Mutations in a minibinder against Cas2

The target was the bacterial CRISPR-associated endoribonuclease Cas2.

Target sequence: MRLMVFFDLPVNTKQRRKEYSRFRKSLINDGFMMLQYSVYVRLTRNHDDAQKHLRIVEANLPPAGSVRAMIVTEKQYTQMKLLCGAQMKDEHFLDTKDLLEI

Starting binder sequence: HNVEIILDGIRISAEELLEALKSLGLEVDEDMFLDDFKYTLKVGSGGIPGRITREQFAEFLRIVFANVTDSQIQEVREYLRRVNQ

This is the structural model for those sequences.
């Protein structure tokens, strides 16, 4: 299961940028990765785990803008097509404790 | 101290990036910059901690600067590339 979070947050003032920063940090601290601009994704073990992480997102919502979330199956996520642009390495999660860290 | 990102194959410290931004005349909220730079390092593209994409770099700049434009983001990247060669 993947929990996908989509947002559109204002950045026109210092206060709005601080709110964006706080929300982004809450996602990163909870194990989300950026897929593309304003789209963050977390791998979750099952639907109950996805719901747990959705509640954490809801507890850290910014005061302005929009935030959307959806839970997708691993199959649905892997069927997502990159129609143009460079691939993010969000699919590179297999046992890579071998010699990839540097 | 030992906090670096890798952007376009170039290792960049927080200090080097801050100096580049200041030298280009961009206003910097240094507290917000340092804090968000730390969180940018937790992201790892291609399985390498601190390796960020151009989109992640652009997001970071939009968080720390008022009304930054795509052309300013490109100018910063080009500047960093030149001074690191």
């Amino acid at each position: 299961m993947r929990l996908m979070v989509f947002f559109d947050l204002p950045v026109n003032t210092k206060q709005r940028r601080k709110e964006y920063s706080r929300f982004r940090k809450s996602l990163i601290n909870d194990g989300f990765m950026m897929l593309q601009y304003s789209v963050y994704v977390r791998l979750t073990r099952n639907h109950d785990d996805a719901q747990k992480h959705l509640r954490i997102v809801e507890a850290n919502l910014p005061p302005a803008g929009s935030v959307r979330a959806m839970i997708v199956t691993e199959k649905q996520y892997t069927q997502m097509k990159l129609l143009c642009g460079a691939q993010m390495k969000d699919e590179h999660f297999l046992d890579t404790k071998d010699l990839l860290e540097i | 101290h030992n906090v670096e990102i890798i952007l376009d194959g170039i290792r960049i410290s927080a200090e080097e990036l801050l100096e580049a931004l200041k030298s280009l005349g961009l206003e910097v909220d240094e507290d917000m910059f340092l804090d968000d730079f730390k969180y940018t390092l937790k992201v790892g593209s291609g399985g390498i901690p601190g390796r960020i994409t151009r989109e992640q770099f652009a997001e970071f700049l939009r968080i720390v600067f008022a009304n930054v434009t795509d052309s300013q983001i490109q100018e910063v990247r080009e500047y960093l590339r030149r001074v690191n060669q």

All structures and changes in binding came from computation rather than measurement.

With F65V, the binder was predicted to bind the target far more readily. Binder loop residue 65 only grazed target Arg17, whether as phenylalanine or valine, so its own contacts did not explain the gain. The binder shifted, however: its Asp29 and Asp31 gained salt bridges to target Arg17 and Lys14, respectively, while its Met32 left Arg17. The smaller side chain may have allowed better charge pairing. This mutant became the parent sequence.

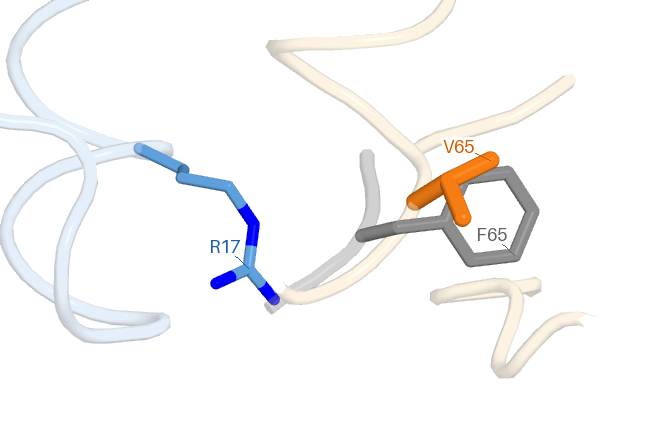
F65V beside target Arg17, with the old side chain gray, the new one orange and target residues blue. Dashes in these pictures mark polar contacts in a single prediction; the text goes by what most predictions agree on, which may be fewer bonds.

Together, D31P and I63L severely compromised predicted affinity, and no reliable bound structure emerged. In the parent, binder loop residue Asp31 paired with target Lys14, while Ile63 in helix 3 lay against target Tyr20, Ser21 and Arg24 and made a backbone hydrogen bond to Arg17. Proline removes the charge and restricts the backbone, and leucine branches differently from isoleucine, so either could have been responsible.

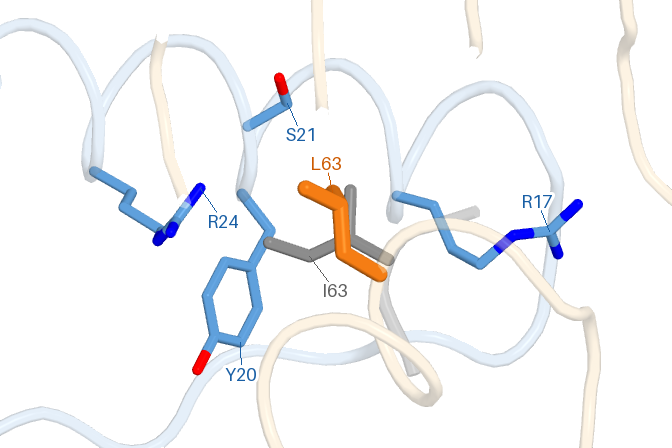
I63L overlaid on the parent pose, near target Arg17, Tyr20, Ser21 and Arg24.

The computed effect of M32L with R62W, judged against the parent sequence, was a reduction in binding. Leu32 in binder helix 2 still rested on target Lys18. In helix 3, Trp62 gave up arginine's packing on target Tyr37 and only brushed Val11, Arg17 and Tyr20. The binder moved, and its Ile63 lost contact with target Arg24. The bulky indole was a plausible cause, though it was not tested alone.

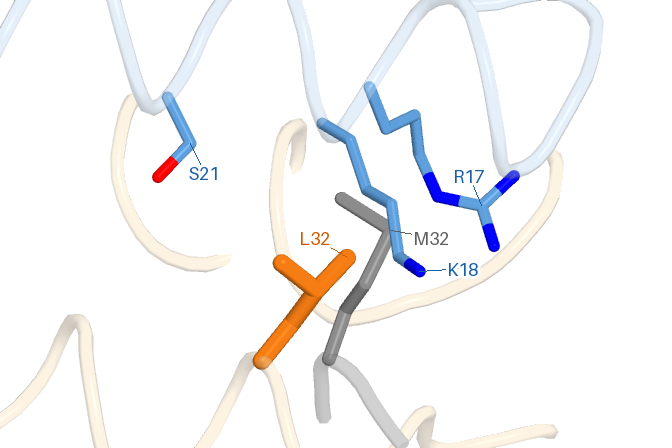
M32L near target Arg17, Lys18 and Ser21.

In the Y39F and R62H mutant, the modelled interaction was essentially unaffected. Phe39 in binder helix 2 lost tyrosine's hydrogen bond to target Asn29 but still lay across Lys25, Ile28 and Asn29, suggesting that the ring mattered more than the hydroxyl. Binder His62 preserved the contact with target Tyr37. Neither mutation was kept.

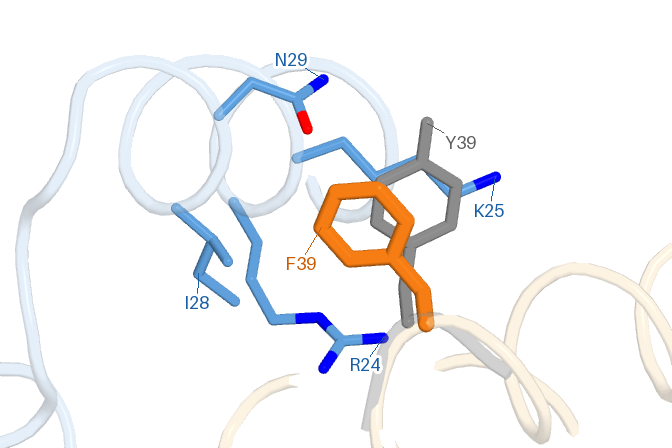
Y39F near target Arg24, Lys25, Ile28 and Asn29, with the parent overlaid on the new pose.

Carrying F60L, the binder was expected to bind far less readily. Its Phe60, in helix 3, had no stable target contact, yet the mutant could not be placed with confidence. Interface contacts offered no explanation; the ring may have supported the binder's own fold.

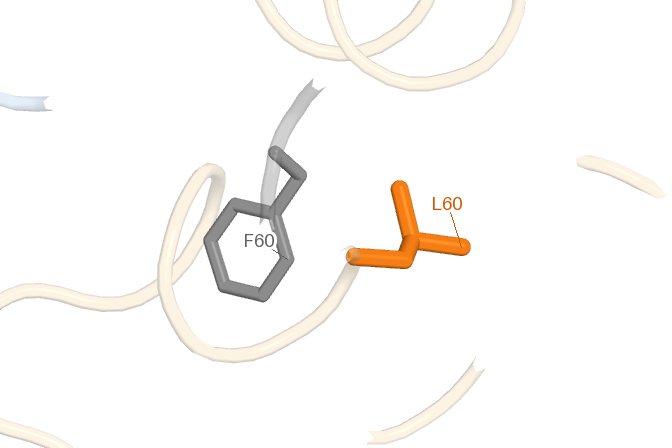
F60L, with no target residue near enough to be drawn.

The D36H mutation sharply lowered predicted affinity. Asp36 in binder helix 2 had hydrogen-bonded to target Ser21 and formed salt bridges with Arg24 and Lys25. Histidine offers these basic residues no negative charge, which probably explained why no dependable complex was modelled.

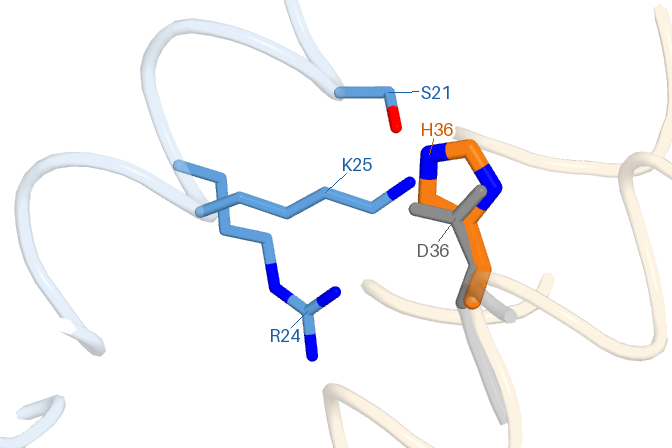
D36H overlaid on the parent pose, near target Ser21, Arg24 and Lys25.

The predicted effect of G46E with R62N was a large reduction in binding, with the binder's placement left uncertain. Its loop residue Gly46 had only skimmed target Asp90, and its Arg62 had leaned on target Tyr37. Glutamate might have repelled Asp90 or strained the loop, and asparagine might have covered Tyr37 poorly, but the two effects could not be separated.

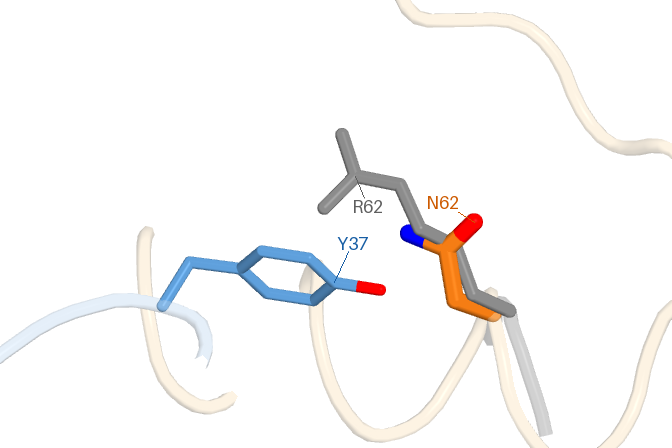
R62N overlaid on the parent pose, beside target Tyr37.

Under E55D, interaction with the target was predicted to be favoured. Glu55 in binder helix 3 had hydrogen-bonded to the backbone of target loop residue Tyr37. In a shifted pose, Asp55 kept that bond and also packed against Tyr37, so the shorter side chain may have permitted a closer fit. This mutant became the parent sequence, carrying F65V and E55D.

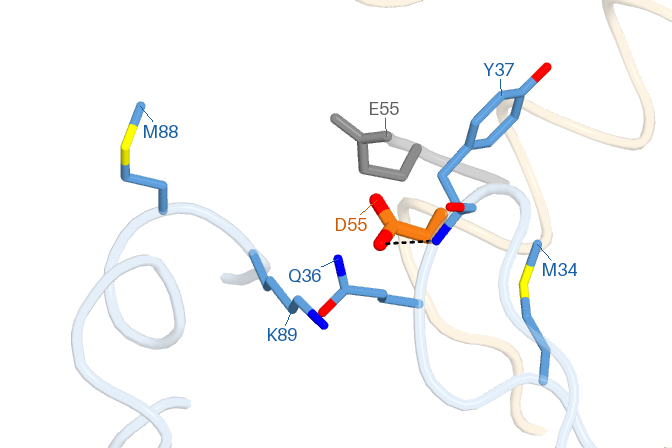
E55D near target Met34, Gln36, Tyr37, Met88 and Lys89.

With R62H alone, the binder was predicted to bind much as before. Although the pose moved, its His62 lay against target Tyr37 as arginine had. Both side chains end in a flat group that can rest on an aromatic ring, which may explain the tolerance. The parent sequence was retained.

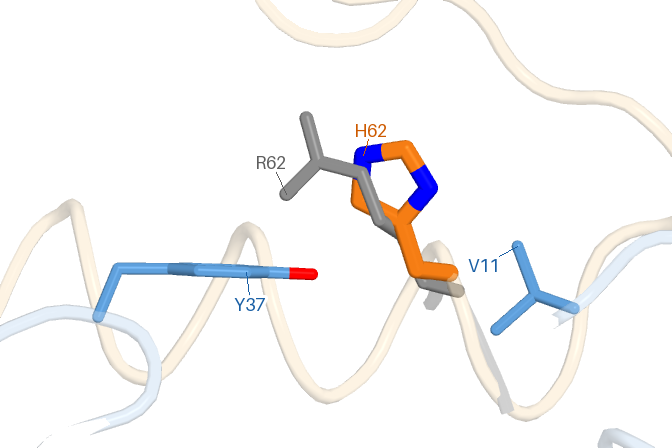
R62H near target Val11 and Tyr37.

The Y39F and R62H pair, now made in the parent containing Asp55, again spared predicted affinity. The binder shifted, but its Phe39 stayed on target Lys25, Ile28 and Asn29, and its His62 on target Tyr37. The lost hydrogen bond to Asn29 again appeared dispensable. The pair was not carried forward.

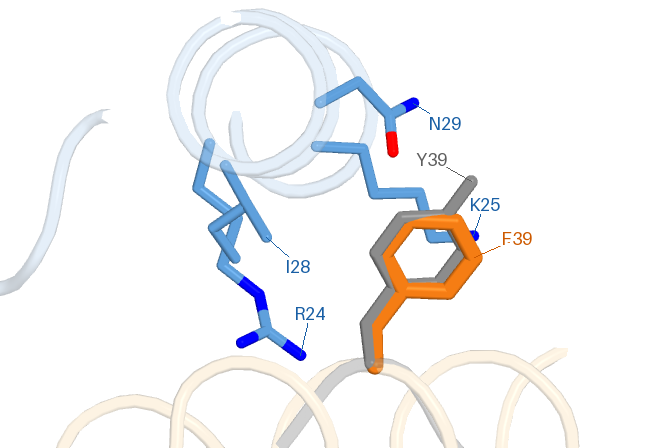
Y39F among target Arg24, Lys25, Ile28 and Asn29, with the parent overlaid on the new pose.

Judged against the parent sequence, D36F caused a steep fall in computed binding and gave no trustworthy pose. Phenylalanine could replace neither binder Asp36's hydrogen bond to target Ser21 nor its salt bridges to Arg24 and Lys25. As with histidine, the likely problem was a ring where the target favoured a carboxylate.

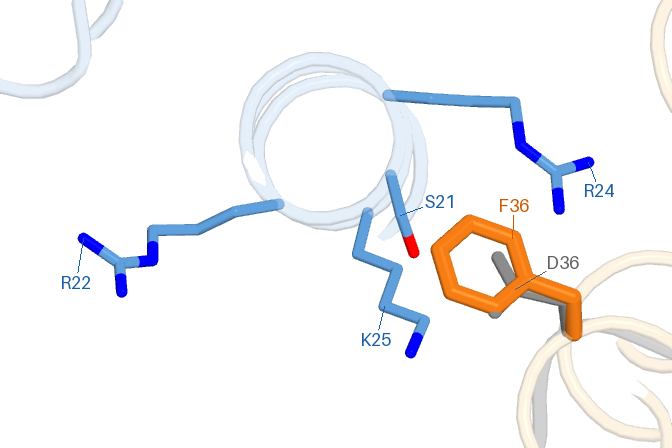
D36F overlaid on the parent pose, near target Ser21, Arg22, Arg24 and Lys25.

In the Y39F and L41A mutant, the modelled interaction was favoured. Binder Phe39 kept its packing without the hydrogen bond to target Asn29, and residue 41, also in helix 2, had no lasting target contact before or after. As the binder moved, it lost the salt bridge from its Asp29 to target Lys14, and backbone hydrogen bonds from its Asp36 to target Arg24 and its Ile63 to target Arg17. These contacts did not explain the gain. The earlier neutral mutants containing Y39F pointed toward L41A, but that mutation was never isolated. Both entered the parent sequence.

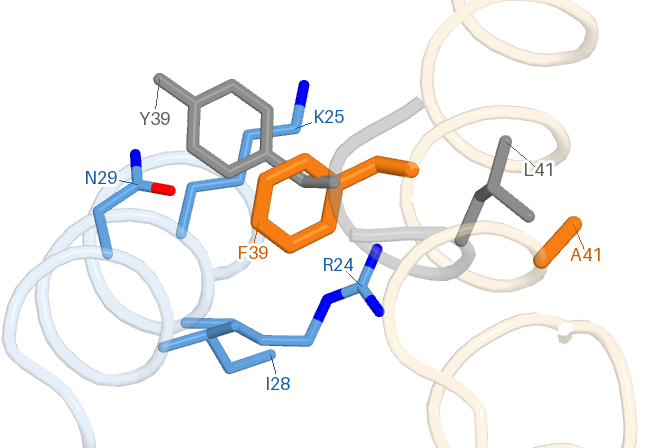
Y39F and L41A, with target Arg24, Lys25, Ile28 and Asn29.

Bearing I63R, the binder was expected to bind far less readily, and its position became uncertain. Its Ile63 had nestled against Tyr20, Ser21 and Arg24 on a target helix. A long, positive side chain probably fitted poorly there and may have been repelled by Arg24.

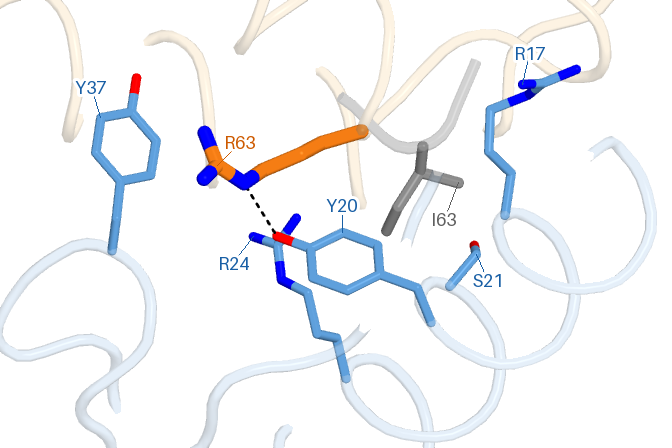
I63R near target Arg17, Tyr20, Ser21, Arg24 and Tyr37.

The D36E mutation left predicted affinity about the same. Binder Glu36 retained the hydrogen bond to target Ser21 and the salt bridges to Arg24 and Lys25, while binder Phe39 traded contact with target Asn29 for Arg24. Set beside the histidine and phenylalanine mutants, this suggested that negative charge mattered more than exact length. The parent sequence kept Asp36.

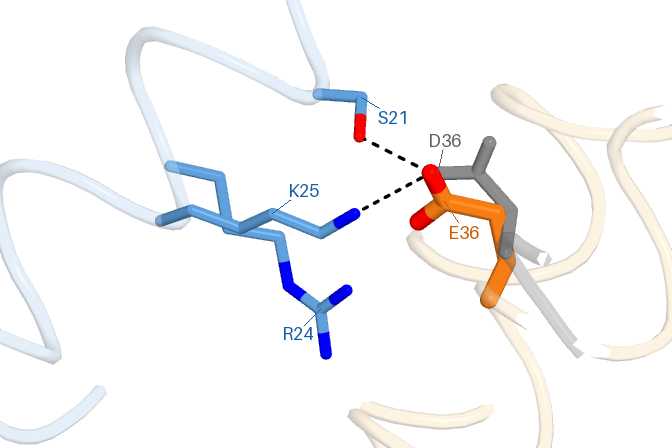
D36E near target Ser21, Arg24 and Lys25.

The computed effect of K22R with R62H on binding was neutral. Residue 22 in binder helix 1 remained positive and made no persistent target contact in either form, while binder His62 once more stood in for arginine against target Tyr37. Neither mutation was adopted.

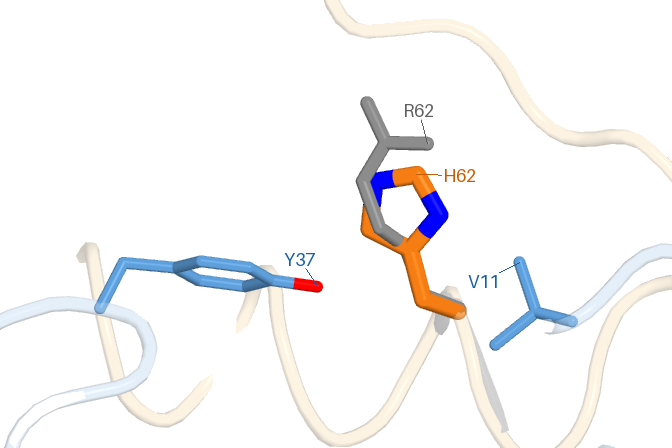
R62H beside target Val11 and Tyr37.

Under I48V and E59Y, interaction was predicted to be strongly disfavoured, and no convincing complex resulted. Binder loop residue Ile48 had no consistent target contact. Glu59 in binder helix 3, by contrast, had hydrogen-bonded to target Tyr20 and Tyr40, formed a salt bridge with Arg24, and packed against these residues, Met34 and Tyr37. Replacing that carboxylate with a large neutral ring was the likelier cause, although I48V could have contributed.

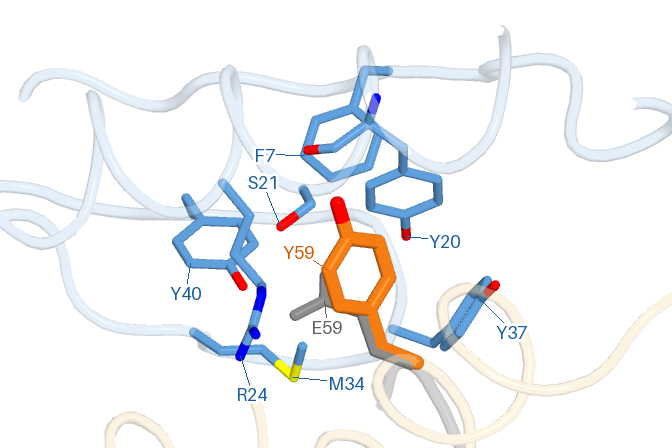
E59Y overlaid on the parent pose, among target residues including Tyr20, Arg24, Met34, Tyr37 and Tyr40.

The I63E mutation greatly weakened predicted affinity and left the binding mode unresolved. Binder Glu63 might have seemed a good partner for target Arg24, but both charges had now fared badly here. The patch formed by target Tyr20, Ser21 and Arg24 apparently preferred isoleucine's nonpolar packing.

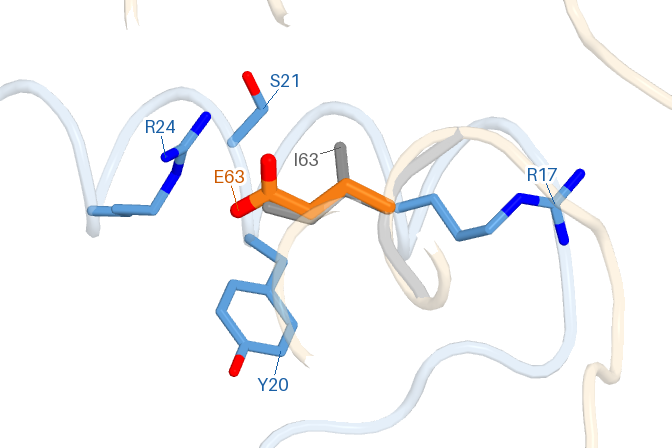
I63E overlaid on the parent pose, near target Arg17, Tyr20, Ser21 and Arg24.

The effect of F39Y with I63R was a large reduction in predicted binding, again without a reliable pose. Binder residue 39, which had rested on target Lys25, Ile28 and Asn29, regained its hydroxyl, while residue 63 lost the isoleucine that fitted against target Tyr20, Ser21 and Arg24. I63R alone had been enough for a large loss, and tyrosine did not rescue it.

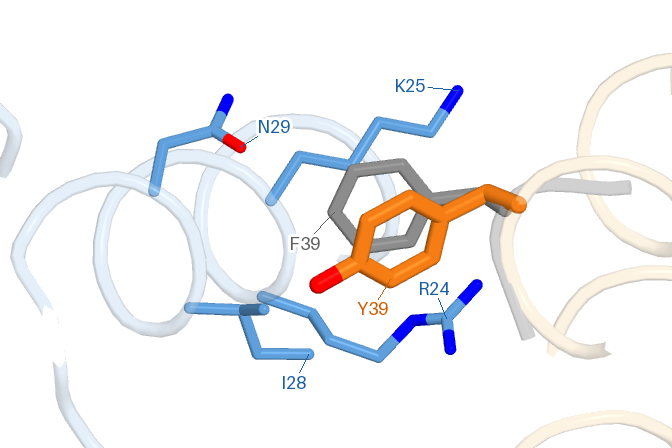
F39Y overlaid on the parent pose, near target Arg24, Lys25, Ile28 and Asn29.

The best design carried Y39F, L41A, E55D and F65V. It was predicted to bind far better than the starting binder, with a confidently modelled interface.

Final binder sequence: HNVEIILDGIRISAEELLEALKSLGLEVDEDMFLDDFKFTAKVGSGGIPGRITRDQFAEFLRIVVANVTDSQIQEVREYLRRVNQ

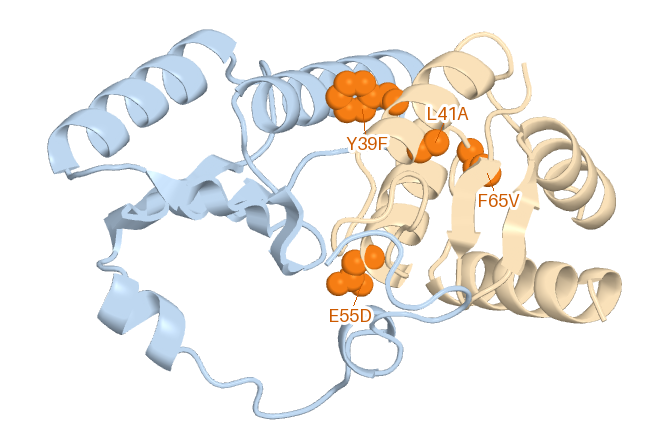
The final complex, with the target pale blue, the binder pale orange and side chains that differ from the start as orange spheres.

Overall, the predictions favoured acidic binder residues facing the target's basic helix. Position 36 accepted aspartate or glutamate against target Arg24 and Lys25, and binder Glu59 linked target Arg24, Tyr20 and Tyr40. Binder Asp29 and Asp31 paired with target Arg17 and Lys14. Around these charges, the models favoured isoleucine at binder position 63 against target Tyr20 and accepted either phenylalanine or tyrosine at 39 over target Ile28. Target Tyr37 was best met by aspartate at binder position 55, with arginine or histidine at 62, and valine was preferred to phenylalanine at binder position 65.

The predictions argued against rings at binder position 36, either charge at 63, and leucine in place of Phe60. D31P, I63L, R62W, R62N, G46E and E59Y also warranted caution, although each was seen only alongside a second mutation.